Mutating a minibinder against a DUF3108 domain-containing protein

The target is a DUF3108 domain-containing protein from a Saprospiraceae bacterium, possibly one domain of the full protein. The site is a surface of strands and adjoining loops, which a 72-residue minibinder meets mainly with its helices 3 and 4.

Target sequence: MKQTRFLFVLLLCIGSKLGAQQAYEIHFTAGAVQHHGLLISGQGSQWQLRVRYYDRQQGCQRLIEQKMSAEKTGLGTRLRGYAVWDVLKKHRAADYAADNLYLSYDQNGKVYSKNIDAQGTAVTVKMVALDNRQQQTKKREFGWP

Starting binder: QFLSREELASVIQKLLRRAEGDEEFRSALRKVARTLEEEGDLERAHEMLIQIVIRSPNPYIVDLIWDIVEEQ

The two are predicted to dock like this:
Amino acid sequence: MKQTRFLFVLLLCIGSKLGAQQAYEIHFTAGAVQHHGLLISGQGSQWQLRVRYYDRQQGCQRLIEQKMSAEKTGLGTRLRGYAVWDVLKKHRAADYAADNLYLSYDQNGKVYSKNIDAQGTAVTVKMVALDNRQQQTKKREFGWP
Amino acid sequence: QFLSREELASVIQKLLRRAEGDEEFRSALRKVARTLEEEGDLERAHEMLIQIVIRSPNPYIVDLIWDIVEEQ
Repeated sequence: MKQTRFLFVLLLCIGSKLGAQQAYEIHFTAGAVQHHGLLISGQGSQWQLRVRYYDRQQGCQRLIEQKMSAEKTGLGTRLRGYAVWDVLKKHRAADYAADNLYLSYDQNGKVYSKNIDAQGTAVTVKMVALDNRQQQTKKREFGWP
Repeated sequence: QFLSREELASVIQKLLRRAEGDEEFRSALRKVARTLEEEGDLERAHEMLIQIVIRSPNPYIVDLIWDIVEEQ
């Protein structure tokens, strides 16, 4: 698979002023547990995040969905999570601290990210920009409607 | 929408006032200020501020930087 070709196509799409959607595959470790997520921009200033991880206290895999309010600043985009939902158990996930992502962009467009959840846990987030085909594949992987 | 030179200078000075008692953070901020004011390198100063955020394990520092930037 030639990732360079897909990255080149994605860069061209991102440069469009036709309302291109942003999608990222994300990875971070919190409480010694790997979290794997799909972050997608939506209408207006609302983004959506799904994160999956193994919950050691419950002894099971979890899939958490949350809405994220976006605010652009001179350092990047701040995303504040809310409306946290347990996708697999089909109820609100009151025990999951909402994520807050800080997306910083350097002059070359490289994205750096930090997550500070609602309990104050700060971790560095690895982000991989996705093209449209990759986004559709990841949506299926995360059960995204 | 990168911070202008004037906005970044303002952010750094506001952060220094809020960083009392945290010498590591103050030292990092003074380096950004020197890069901006003495060397005139806005691009590098901006990147240095990003690195302070990324490398910090302290959520208070991360939130403070972003809150002050949002005020600009």

All structures and binding effects here are inferred by computation, not observed in experiments.

The site mixes hydrophobic and aromatic side chains (L75, Y102, Y112, I116) with charged ones (E71, R78, R80, D106, K114). Throughout, residues numbered 71 or higher are the target's, and lower numbers are the binder's. Each mutant is made from, and compared with, the best design so far, called the incumbent.

1. V53T+I54P alters helix 3, where V53 grazes K114, and I54 packs against Y112 and hydrogen-bonds to K114 through its backbone. With this pair, predicted binding weakens sharply. No reliable pose emerges. Proline probably distorts the helix, though its effect cannot be separated from the threonine's.

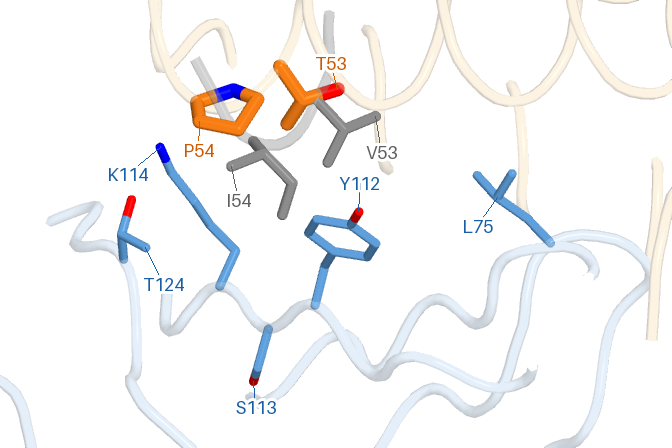
V53T+I54P laid onto the earlier pose near Y112 and K114, with old side chains gray, new ones orange and target residues blue. The close-ups each come from a single predicted structure, whose polar contacts are dashed; the discussion ignores those that don't recur across predictions.

2. V69I enlarges a helix 4 residue that rests on G74 and L75. Engineered into the incumbent, the mutation loosens modelled binding. Isoleucine touches the same two residues, so the contacts do not explain the loss.

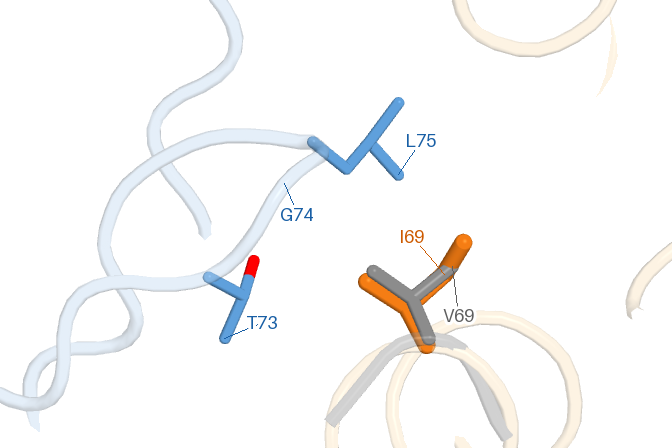
V69I beside target T73, G74 and L75.

3. F2G+E70A trims F2, which lies against D106 and Q107, and E70, which touches T73 and the like-charged E71 and forms salt bridges with R78 and R80. With both mutations, the binder's computed hold is about unchanged. The new residues only brush the target, and the E43–Q107 contact and D63–R78 bridge also go. Relief of repulsion from E71 may offset these losses.

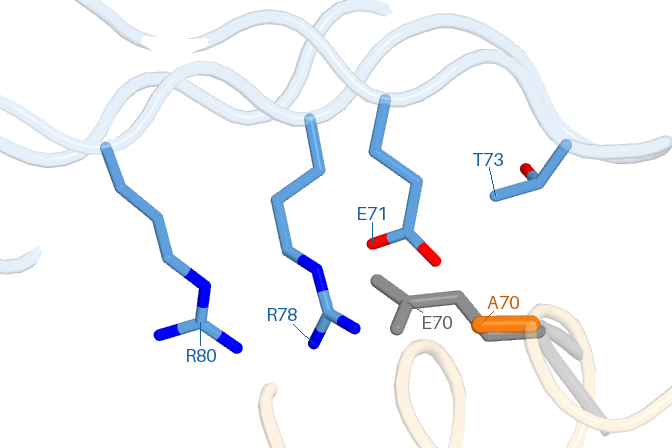
E70A near target E71, T73, R78 and R80.

4. F2W enlarges the loop residue that meets D106 and Q107. Under F2W, predicted binding is worse. Tryptophan keeps both partners, but E43 leaves Q107 and H46 loses its hydrogen bond to the G74 backbone, suggesting that the larger ring displaces its neighbours.

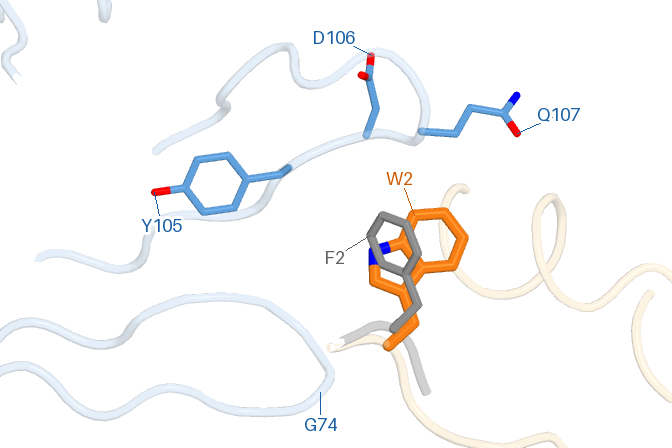
F2W beside target D106 and Q107.

5. W66K+E70P replaces two helix 4 residues: W66, which spans T73, L75 through R78, Y102 and L103, and E70, the partner of R78 and R80. In terms of binding, the pair presumably makes the binder far inferior to the incumbent. The binder cannot be placed with confidence. A charge on a largely hydrophobic patch and a proline in the helix are both plausible causes.

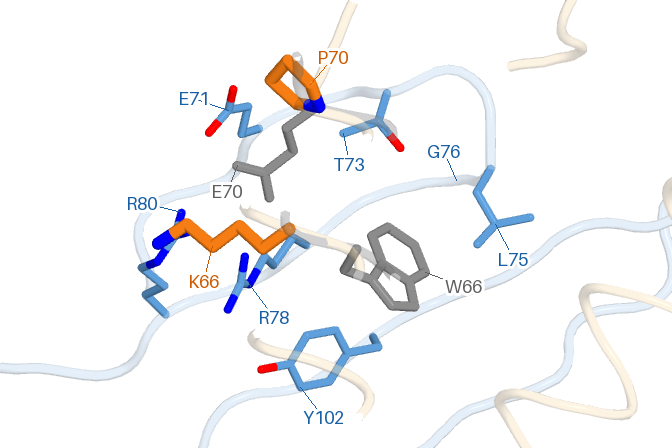
W66K+E70P laid onto the earlier pose near target L75, R78, R80 and Y102.

6. I50L+D63L changes I50 in helix 3, nestled among L75, S104 and Y112, and D63 in helix 4, which pairs with R78 and hydrogen-bonds to Y102. The combination is expected to weaken binding. L50 meets only D106, L63 trades polar bonds for packing against Y102 and I116, and F2 and L3 lose contacts. Either leucine could be responsible.

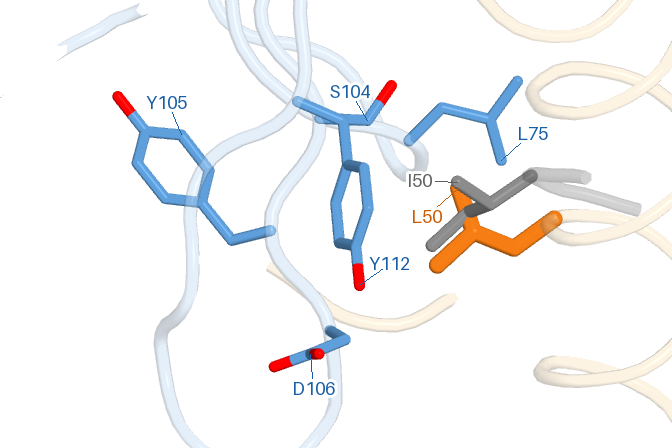
I50L among target L75, S104, D106 and Y112.

7. P57K+W66F changes a loop proline that skims A122 and the tryptophan spread over the patch around L75, R78 and Y102. With these mutations, predicted binding improves, and both are carried forward. K57 still only skims A122, while F66 keeps just those three partners. L49 now reaches L75, H46 moves its hydrogen bond from the backbone of G74 to that of Y105, and P59 leaves G120. The smaller ring may let helix 3 settle closer, but neither mutation is tested alone.

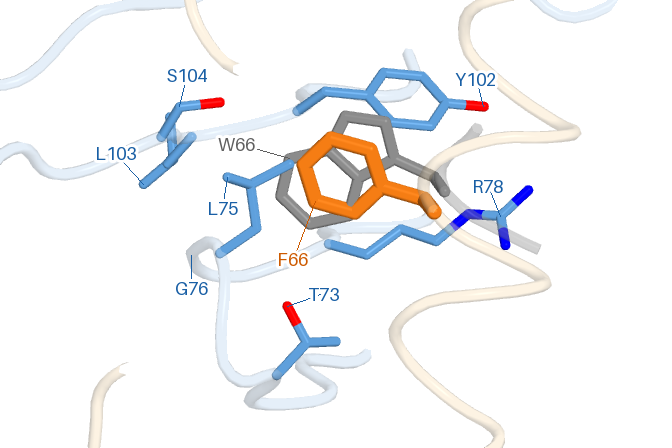
W66F against target L75, R78 and Y102.

8. D63L+E70Q neutralizes two acids that both pair with R78; D63 also bonds to Y102, and E70 touches T73. Built into the incumbent, the mutations greatly loosen modelled binding. No dependable pose is found. The arginine-bearing strand probably favors some negative charge opposite it.

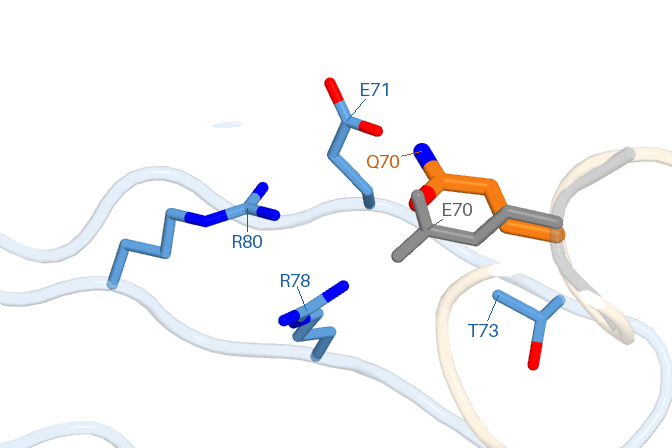
E70Q laid onto the earlier pose near target E71, R78 and R80.

9. E43L+D63N replaces E43, which leans on Q107 from helix 3, and D63, the partner of R78 and Y102. With this pair, the predicted hold loosens markedly. L43 still meets Q107, and N63 hydrogen-bonds to R78 and Y102 without a salt bridge, while H46 loses its bond to Y105. The missing charge at either position may be the cause.

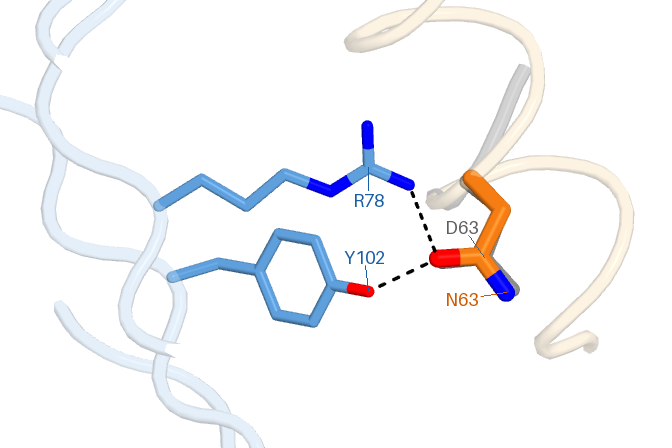
D63N facing target R78 and Y102.

10. P59S changes a proline early in helix 4 that sits against I116. Under P59S, computed binding is worse. Serine keeps I116 and adds packing and a hydrogen bond to the G120 backbone, while I54 loses touch with S113. Proline's rigidity may be worth more than the added bond.

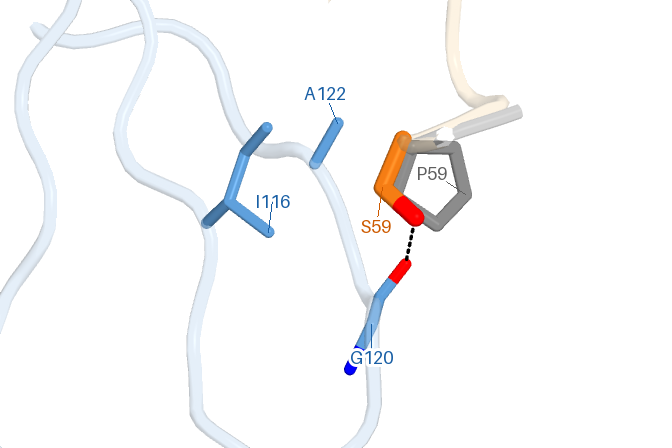
P59S near target I116, G120 and A122.

11. D63E lengthens by one carbon the acid that bonds to R78 and Y102. In terms of predicted binding, it makes the binder superior to the incumbent, and it is kept. E63 only grazes R78, Y102 and I116, so the contacts do not account for the gain. Negative charge nearby may matter more than a fixed salt bridge.

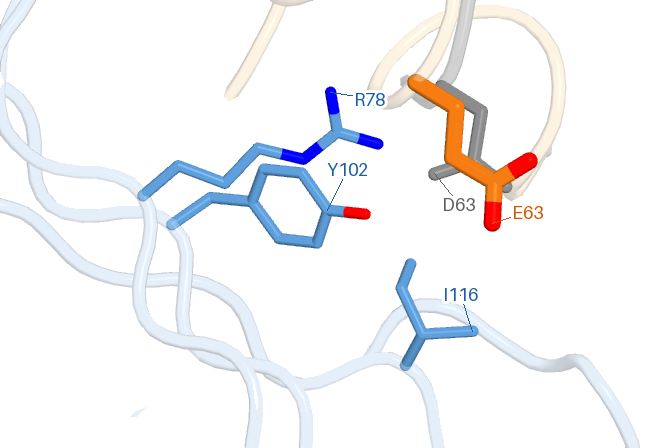
D63E near target R78, Y102 and I116.

12. F2G removes the ring that now lies along Y105, D106 and Q107. It is expected to weaken binding severely. Glycine merely brushes G74, and the L3–G74 backbone bond and the E43–Q107 and H46–L75 contacts vanish. The ring may steady this end of the interface, but its value seems to depend on context, since mutant 3 tolerates its removal alongside E70A.

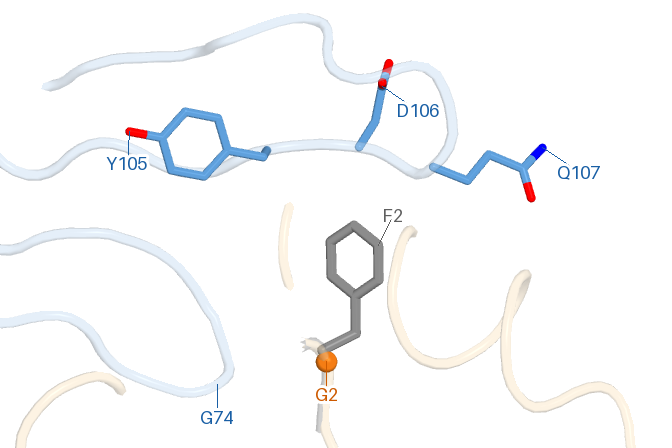
F2G near target G74, Y105, D106 and Q107.

13. H46R+V69A changes two residues that flank L75: H46 in helix 3, which also bonds to the Y105 backbone, and V69, which also touches G74. With the pair, modelled binding weakens greatly. R46 keeps the bond but not the packing, A69 hardly reaches the target, and F2 loses its partners. Uncovering L75 is a likely cost, and either mutation could contribute.

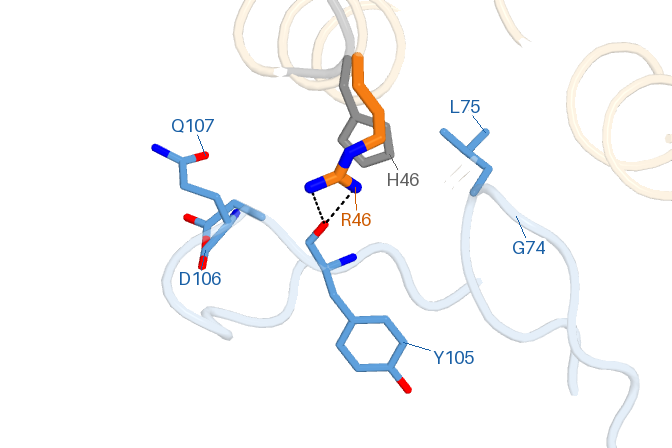
H46R near target L75 and Y105.

14. I54Y+V69L enlarges I54, which lies on Y112 and S113, and V69, which lies on G74 and L75. Engineered into the incumbent, the mutations tighten predicted binding, and both are retained. Y54 keeps Y112 and the backbone bond to K114 and reaches T124. L69 covers T73 and L75, while E70 draws away from E71 and regains its bridge to R80. Either larger side chain may fill its space better.

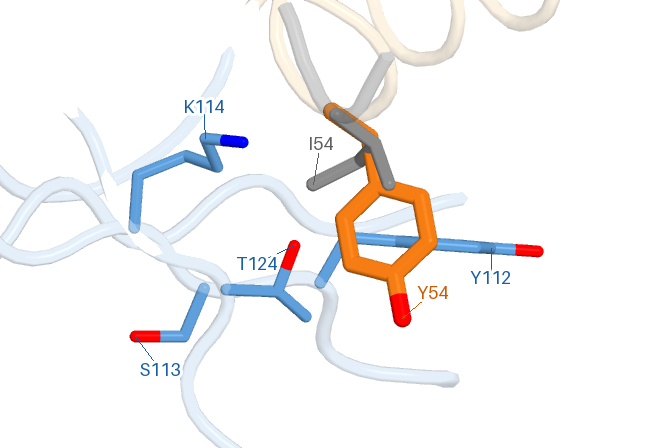
I54Y beside target Y112, K114 and T124.

15. F2Y+L3I alters the N-terminal loop, where F2 meets D106 and Q107, and L3 touches G74 and shares a backbone hydrogen bond with it. With these mutations, the computed hold is essentially unchanged, so the incumbent stays. I3 keeps both interactions, plausibly because a backbone bond depends little on the side chain. Y2 only skims G74 and H46 leaves L75, so those lost contacts appear dispensable here.

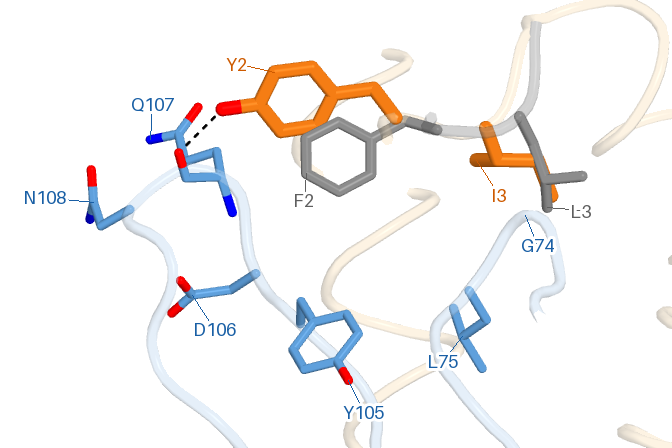
F2Y+L3I near target G74, D106 and Q107.

16. L3R+F66L changes the leucine at G74 and the ring seated on L75, R78 and Y102. Under this pair, predicted binding is far worse. No trustworthy pose results. Leucine may lack the flat face this patch favors, though the new charge at position 3 could also be to blame.

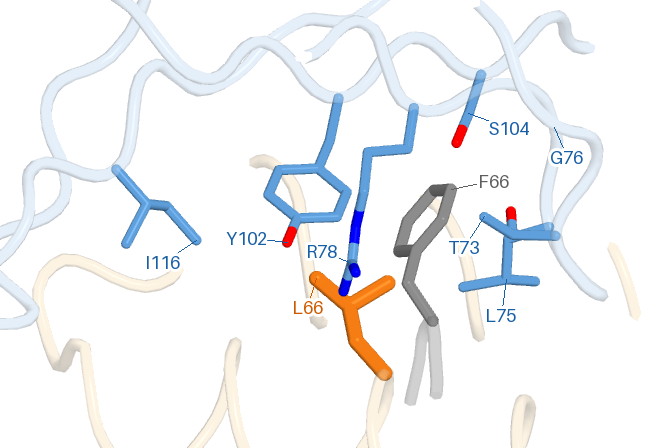
F66L laid onto the earlier pose near target L75, R78 and Y102.

17. L69K puts a charge where leucine covers T73 and L75. For binding, this presumably makes the mutant far inferior to the incumbent. K69 finds no steady partner, and despite a few new contacts elsewhere, the L3–G74 bond and the H46–L75 and F66–R78 contacts disappear. Lysine probably prefers water to the nonpolar surface of L75.

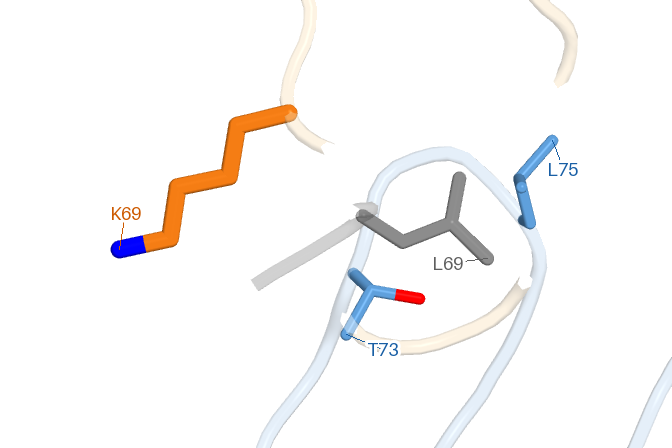
L69K beside target T73 and L75.

The best design is mutant 14, which carries P57K+W66F, D63E and I54Y+V69L. It is predicted to bind far better than the starting binder, with a confidently modelled interface.

Final binder: QFLSREELASVIQKLLRRAEGDEEFRSALRKVARTLEEEGDLERAHEMLIQIVYRSKNPYIVELIFDILEEQ

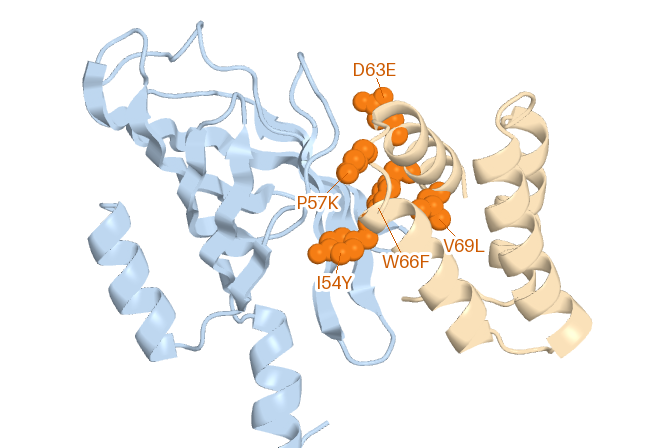
The final complex, with the target pale blue, the binder pale orange and side chains that differ from the start as orange spheres.

The predictions favor a binder that surrounds target L75 with H46, L49, I50, F66 and L69. Shape seems to count as well as hydrophobicity: the best design has phenylalanine at 66 and leucine at 69, each introduced with a second mutation, whereas isoleucine and lysine at 69 both lose ground. Nearby, Y54 covers Y112 and T124, P59 and V62 rest on I116, and proline is preferred to serine at 59. Backbone hydrogen bonds tie L3 to G74, and Y54 and S56 to K114.

They also favor an acidic helix 4, with glutamate at 63 and with D67 and E70 facing the target's arginines, although E70 can be lost in one setting. Phenylalanine remains the safest choice at position 2. The changes to avoid are a positive charge beside L75 and, judging from double mutants, new prolines in the contacting helices, a neutral residue at 63 and loss of the aromatic ring at 66.